Client: Which surface of the target, the ribosomal silencing factor RsfS from Lentisphaerota, does this antibody Fv cover?

Target: MSVKKEETKKALQKLNPQELASLCAEIAEDRKAENIIQLRMTELSSLADYFVLCTGNSEPHIRAISERIARDVRERTGKHARSVEGTPESKWMVIDLGDVIVHILSPEMRELYQIESLWGDAPKVDAVKKLKKASSRKKKSETAG

Starting design: VH: EVQLEQSGAELMKPGASVKISCKATGYTFTDYYIEWIKQRPGHSLEWIGEINPEDGDTYYNEKVKGKVTFTADASSNTAYMQLSSLTSEDSAVYYCARQRGTSVYWGQGTTLTVSS VL: DIELTQSPATLSVTPGDSVSLSCRASQSVSFLLHWYQQKSHESPRLLIKYVPLLSSGIPSRFSGSGSGTDFTLSINSVETEDFGVYFCQQGLQYPATFGGGTKLDIK

Backbone model:
Amino acid sequence: MSVKKEETKKALQKLNPQELASLCAEIAEDRKAENIIQLRMTELSSLADYFVLCTGNSEPHIRAISERIARDVRERTGKHARSVEGTPESKWMVIDLGDVIVHILSPEMRELYQIESLWGDAPKVDAVKKLKKASSRKKKSETAG
Amino acid sequence: EVQLEQSGAELMKPGASVKISCKATGYTFTDYYIEWIKQRPGHSLEWIGEINPEDGDTYYNEKVKGKVTFTADASSNTAYMQLSSLTSEDSAVYYCARQRGTSVYWGQGTTLTVSS
Amino acid sequence: DIELTQSPATLSVTPGDSVSLSCRASQSVSFLLHWYQQKSHESPRLLIKYVPLLSSGIPSRFSGSGSGTDFTLSINSVETEDFGVYFCQQGLQYPATFGGGTKLDIK
């Protein structure tokens, strides 16, 4: 099992925290999550380098976003989620990827906590677009470790 | 199984220096910050600061600047905290912890006693 | 630094009672408020992150609520294993800070 993981990893991307956050945002967008934003945490808190926040509109949707992010990050980078906290029924799920923490919230929970208002105007859609433009450059595979 | 194993209890004289170790197993050492926390008997927890083992970058609580120094040795998966110019106020249990994200692991603590 | 004030300092209860422990921050910490349990002679154990999110393996009788500056840890039907000291911690800004703790004692 570990040998197969190592062989799979040779095709995997080594991402810095910003790139990992943008990948999570891209996957969330592909799963039709709403209001996707990235918050840079590095100068505020020791909890993570980035939070990625997005909205799922139903319990099945929140679950689908969560499962797809964990799966696709693992498949593309070899990085396993260290934990997945919360449940779709709690309307707030958290994926711990170490330097990046993904929060998937219902609209009601998102409004209650007003997360992005604490760190000013985080780029919601622009962060996803920036990653896609960067990933279209041919240097991504040459810089992956 | 993630584990943080700290060095044993220390009995020190005022004015001395001591180095407490925190050996990590069960995960990739350089992927996670190591925090240090102080707890005097009957008191709350006091965050001392943190180190990123990947590049050695540190952040210290201003209240302890000049008292503590963090280092990390990736070859031995061990973080260190050195306390200098010890006084009785340094007597406490010192914890290392692996923090980031939603999972937090703590060492067993190292008791430091400073007495004349 | 953000100061966290916990109350009461000590709470004496009988197993089966339900209790609430308060944590008040000197300024808003948004949702970055966490709760730890520390039993005698042990390291702290994470109970709750981000106000309401139970950590893995923590019994559902524990719950967290609040936002901004006022937070509550609730224990529904206290069990004998729950006695110990409970700390809140803010993770919004450096330096991280902890409350003074609430000791949960058997009556």

Consultant: It covers a hydrophobic strand face around F51, W92 and V94, the neighbouring helical residues Y113, I115 and L118, the L44 to D49 loop, and a charged patch including R82, D96 and D99. Binder residues are labelled heavy or light and numbered sequentially along each chain; unlabelled residues are the target's. All structures and binding effects here are computed estimates that only experiments could confirm.

Client: The first design makes light Y50F and P52F in CDR-L2. The tyrosine touches W92, V94 and H103, the proline W92 and Y113. Is it a stronger binder or a weaker one?

Consultant: A stronger one, by prediction, so it becomes the current lead. Light F50 keeps V94 and H103, while light F52 lies against W92 and M109. More nonpolar surface probably suits this face, though neither edit can be credited alone.

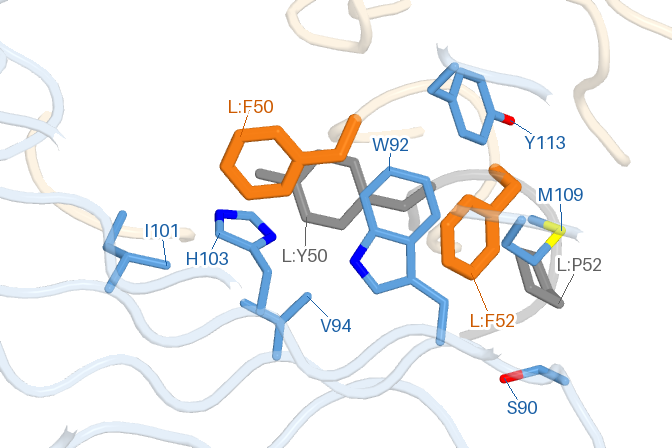
Light Y50F and P52F near W92, V94, H103 and M109, with old side chains gray, new ones orange and target residues blue. Only one of the repeated predictions is pictured each time, with dashes for its possible hydrogen bonds; some don't hold up in repeat predictions, and the text doesn't count them.

Client: Take heavy D55N, heavy S103V and light F31Y. Heavy D55 has no steady contact, heavy S103 grazes D96, and light F31 nestles among F51, L53, W92, H103, Y113 and I115. How does this design compare?

Consultant: It is predicted to bind much more weakly than the current lead. The heavy replacements make little contact. Light Y31 hydrogen-bonds to H103 and reaches L118, but leaves F51, L53 and Y113. A hydroxyl may fit poorly in that greasy pocket, although the three edits share the result.

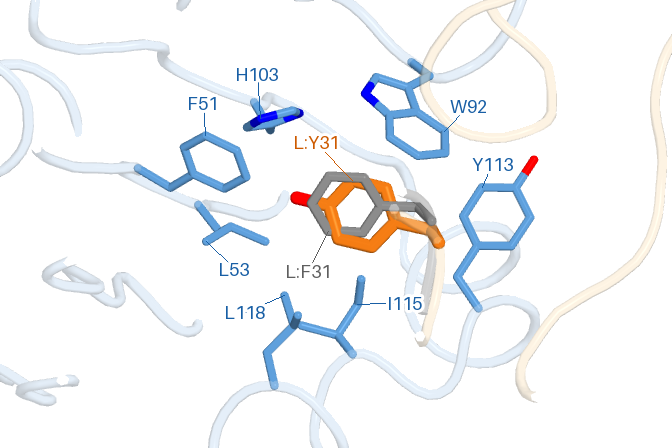
Light F31Y among F51, L53, W92, H103 and I115.

Client: Light L32 in CDR-L1 rests on F51. Does light L32R retain, exceed or fall short of the current lead's binding?

Consultant: It falls far short in the prediction. No reliable pose emerges, so its contacts are unknown. Burying a long, charged side chain beside an aromatic ring is plausibly costly.

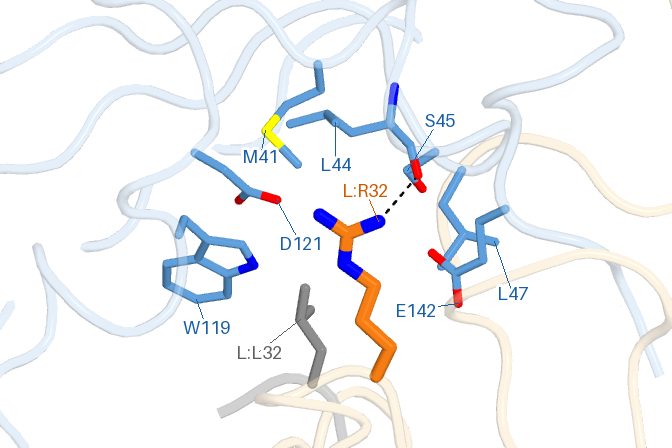
Light L32R with L44, S45, L47 and W119.

Client: Light G91 in CDR-L3 makes only a backbone hydrogen bond to S45. Could light G91L boost binding?

Consultant: Yes, a large boost is predicted, and this is now the current lead. The leucine keeps that bond and adds packing against L47, probably filling space that glycine leaves empty. Heavy R100 also settles against L47, and heavy T102 gains a hydrogen bond to E85.

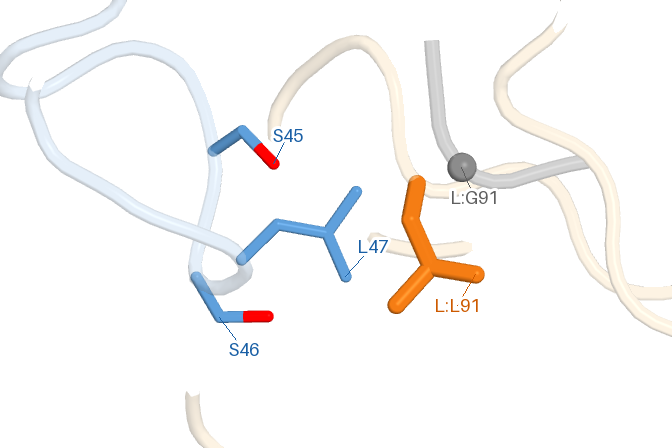
Light G91L beside S45, S46 and L47.

Client: Heavy R100 in CDR-H3 forms salt bridges with D49 and D99, bonds to the S46 backbone and touches L47 and A48. Would you expect heavy R100P to help?

Consultant: No, it should hinder binding. Proline only brushes S46, L47 and R82. Both salt bridges disappear, which likely matters because the two aspartates lose their positive partner.

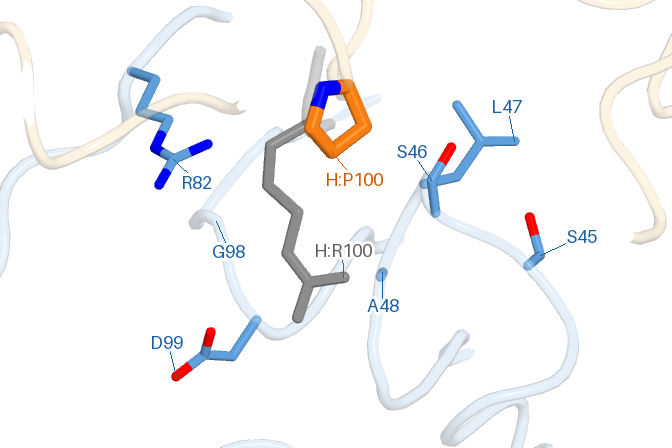
Heavy R100P near S46, L47, R82 and D99.

Client: Heavy T102 hydrogen-bonds to S83, E85 and D96 and contacts I101. Would heavy T102A be a gain or a loss?

Consultant: Neither; computed binding is about the same, and the current lead keeps threonine. Alanine gives up the side-chain hydrogen bonds but preserves the backbone bond and packing with D96. The lost bonds may be worth little more than bonds to water.

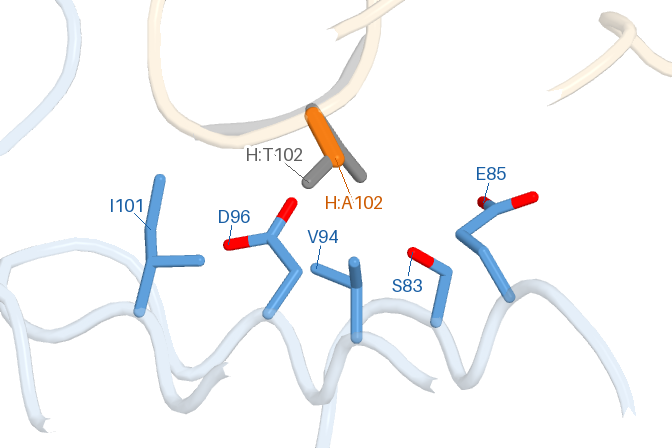
Heavy T102A near S83, E85, D96 and I101.

Client: Consider light F31T, F50M and L92M. Light F31 touches F51, H103, Y113 and I115; light F50 touches L47, F51, W92 and H103; light L92 touches W119 and L131. Stronger or weaker?

Consultant: Weaker than the current lead, the prediction says. The threonine packs only against W92, and the methionines make glancing contacts. Losing so much hydrophobic packing is the likely cause, with no single edit isolated.

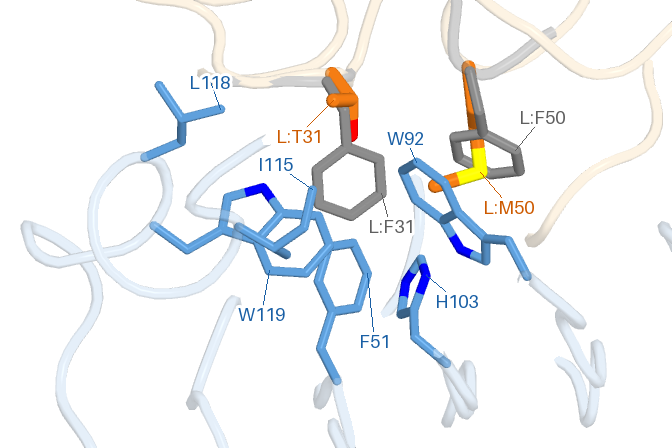
Light F31T and F50M near F51, W92 and H103, with the old binder overlaid on the new pose.

Client: How does a design with heavy R100V, light L92F and light Y94F bind? The arginine pairs with D49 and D99, the leucine meets W119 and L131, and the tyrosine lines E43 through S46.

Consultant: Far more weakly, as modelled. Light F94 keeps the tyrosine's contacts, light F92 holds W119 but loses L131, and heavy V100 forms no salt bridges. That last loss echoes the proline design, though the light edits may contribute.

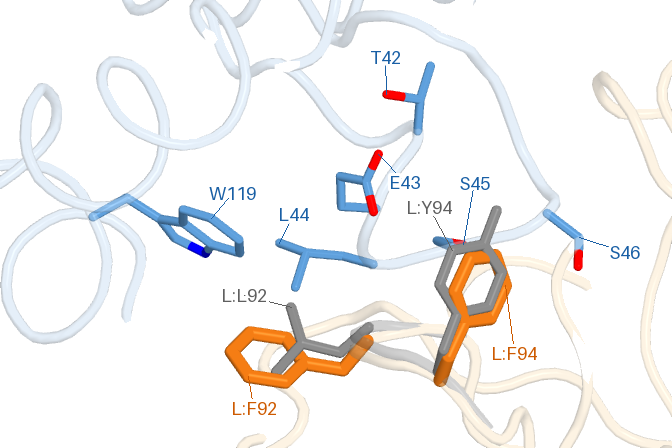
Light Y94F and L92F near L44, S45 and W119, with the old binder overlaid on the new pose.

Client: Heavy Y32 leans on R82, and light F31 on F51, H103, Y113 and I115. Does heavy Y32N with light F31V match, exceed or fall short of the current lead?

Consultant: It is expected to fall short. The asparagine hydrogen-bonds to R82, but heavy R98 now lies near that same positive charge. The valine reaches only W92 and I115. Charge repulsion, an underfilled pocket or both could be responsible.

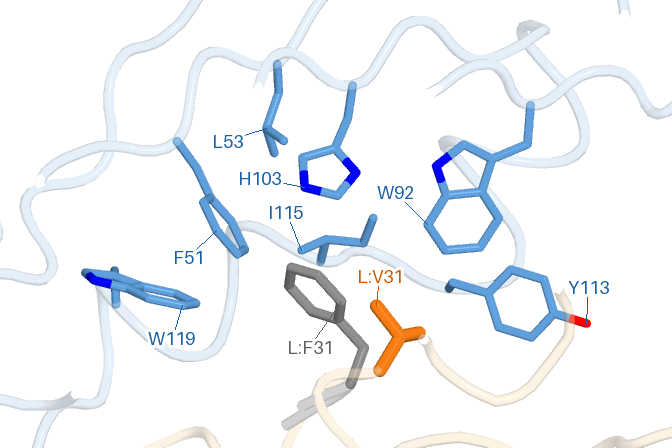
Light F31V among F51, W92, H103 and I115.

Client: Could heavy Q99T, light S28N and light Y94K boost binding? Heavy Q99 skims S46 and L47, light S28 skims L118, and light Y94 lines E43 through S46, with a backbone bond to L44.

Consultant: Yes, predicted binding improves, and all three enter the current lead. Light N28 hydrogen-bonds to S117 and packs against L118. Light K94 keeps the L44 bond and adds one to the E43 backbone, while heavy T99 makes no steady contact. The added polar bonds may explain the gain, but the credit can't be divided.

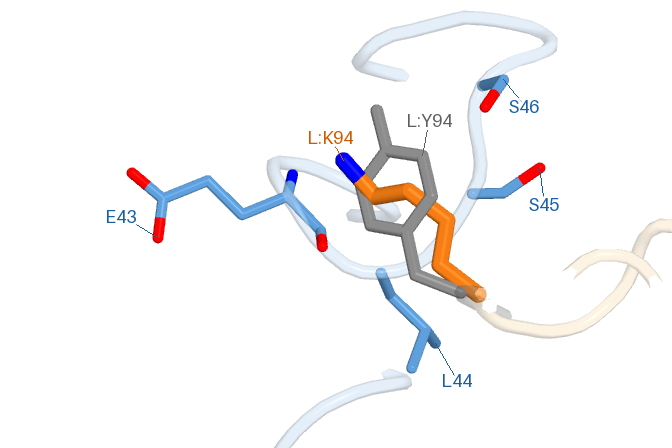
Light Y94K along E43, L44, S45 and S46.

Client: Would you expect heavy R100Y to help, where arginine bonds to the S46 backbone and pairs with D49 and D99?

Consultant: No, it should hinder binding severely. Tyrosine packs against L47, A48 and D99 and even hydrogen-bonds to both aspartates. Neutral bonds apparently cannot replace the positive charge, which proline and valine also lack.

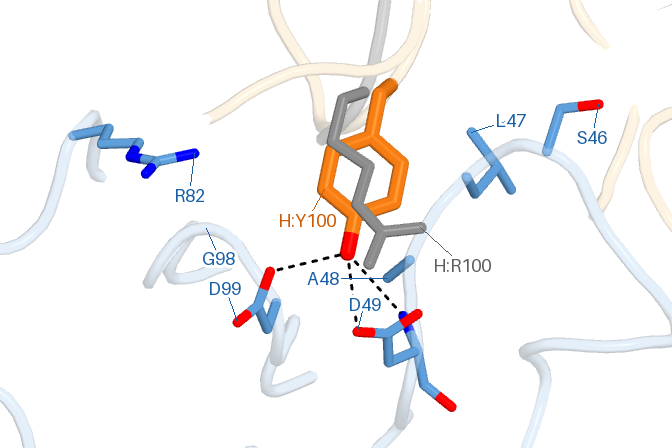
Heavy R100Y near L47, A48, D49 and D99.

Client: Heavy G101 makes a backbone-to-backbone hydrogen bond with L47. Is heavy G101R a gain or a loss?

Consultant: A large predicted loss. The arginine reaches D96 and G98 and forms a salt bridge with D99, but sits near positive R82. The L47 bond disappears, as does heavy R100's bridge to D99. A side chain here probably pushes the loop out of position.

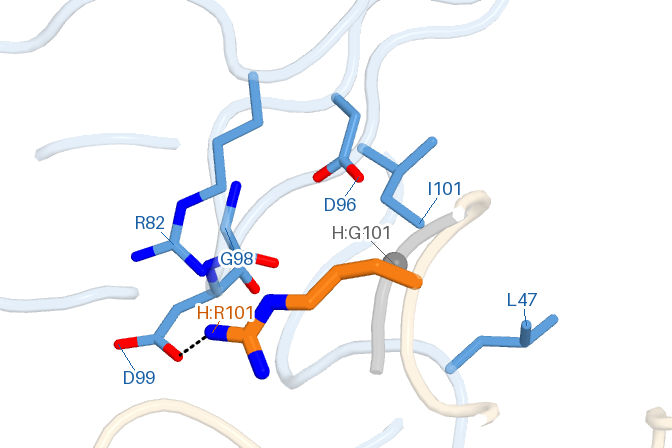
Heavy G101R among L47, R82, D96 and D99.

Client: Light F52 contacts W92, M109 and Y113. Does light F52M make a stronger binder or a weaker one?

Consultant: Neither; predicted binding is roughly equivalent, so phenylalanine stays. Methionine loses Y113 but still covers W92 and M109, suggesting that a sizeable nonpolar side chain suffices without a ring.

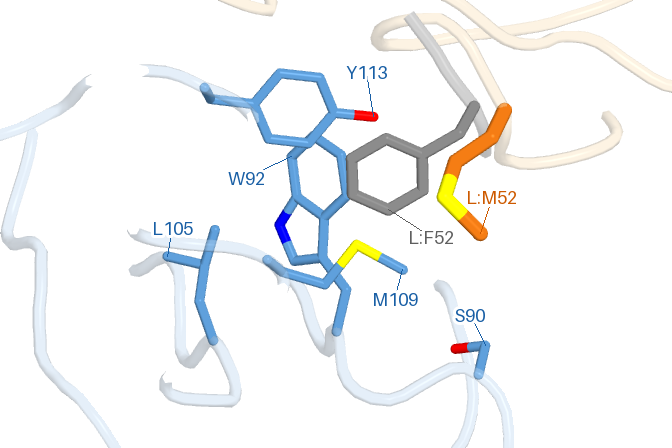
Light F52M beside W92, M109 and Y113.

Client: How do light F50Y, L91G and Q93E together affect binding? Light F50 touches L47, V94 and H103, light L91 touches L47 and bonds to S45, and light Q93 touches L44.

Consultant: The design is computed to bind far more weakly than the current lead. Tyrosine keeps only H103, glycine only the S45 bond, and glutamate still meets L44. Two contacts with L47 vanish. That fits the earlier gain from light G91L alone, though the other edits may add to the drop.

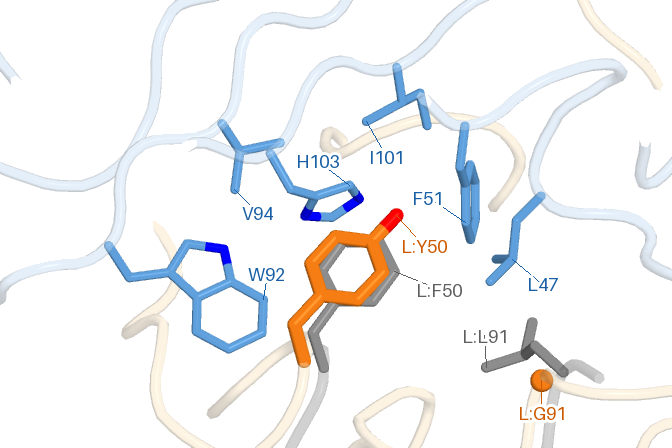
Light F50Y and L91G near L47, V94 and H103.

Client: Framework residue light K49 forms a salt bridge with E85, light V51 touches Y113, and light F52 touches W92, M109 and Y113. With light K49Y, V51L and F52Y, is binding retained, exceeded or reduced?

Consultant: Reduced, according to the prediction. Light L51 and light Y52 keep their predecessors' partners, while light Y49 trades the salt bridge for a hydrogen bond to E85. The missing charge may matter, but the contacts don't settle it.

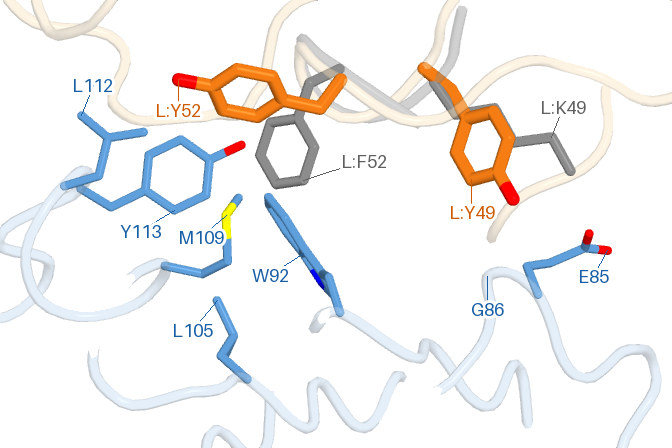
Light F52Y and K49Y near E85, W92, M109 and Y113.

Client: Could heavy G101V with light K49R boost binding? The glycine bonds to the L47 backbone, and the lysine packs and pairs with E85.

Consultant: No, it is predicted to reduce binding sharply. Light R49 preserves the salt bridge but not the packing. Heavy V101 touches D96 and loses the L47 bond, as arginine does there. That makes replacing the glycine the likelier cause, although this pair doesn't isolate it.

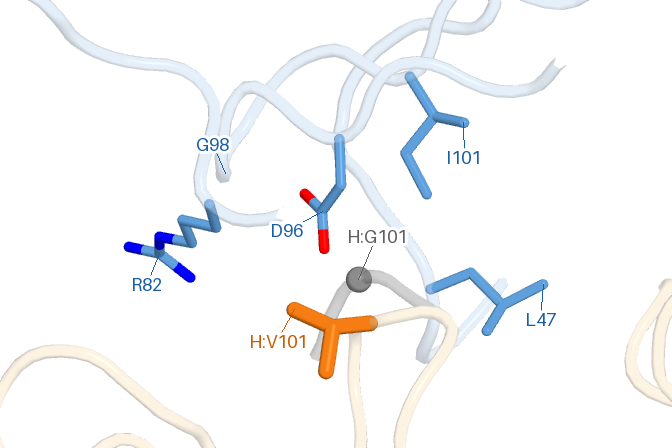
Heavy G101V near L47, D96 and G98.

Client: Which design is best overall?

Consultant: The current lead, carrying heavy Q99T and light S28N, Y50F, P52F, G91L and Y94K. It is predicted to bind far better than the start, with a confidently modelled interface.

Final design: VH: EVQLEQSGAELMKPGASVKISCKATGYTFTDYYIEWIKQRPGHSLEWIGEINPEDGDTYYNEKVKGKVTFTADASSNTAYMQLSSLTSEDSAVYYCARTRGTSVYWGQGTTLTVSS VL: DIELTQSPATLSVTPGDSVSLSCRASQNVSFLLHWYQQKSHESPRLLIKFVFLLSSGIPSRFSGSGSGTDFTLSINSVETEDFGVYFCQQLLQKPATFGGGTKLDIK

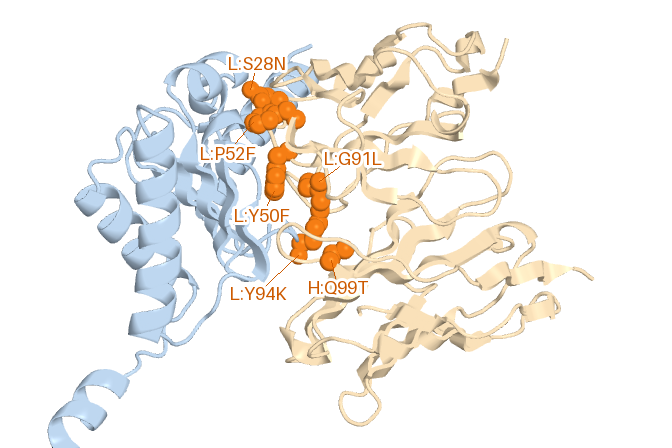
The whole final complex, with the target pale blue, the binder pale orange and side chains that differ from the start as orange spheres.

Client: What does this target want from a binder?

Consultant: The predictions favor arginine at heavy 100 for D49 and D99, glycine at heavy 101 for the backbone bond to L47, and leucine at light 91 to pack against L47. On the hydrophobic face they favor leucine at light 32 and phenylalanine or methionine at light 52. Combined edits also point to phenylalanine at light 31 and 50, and to polar partners for S117 and E43 at light 28 and 94. Heavy 102 tolerates alanine.

They argue against removing the charge at heavy 100, adding a side chain at heavy 101 or placing arginine against F51, and, less certainly, against smaller or more polar residues at light 31 and 50.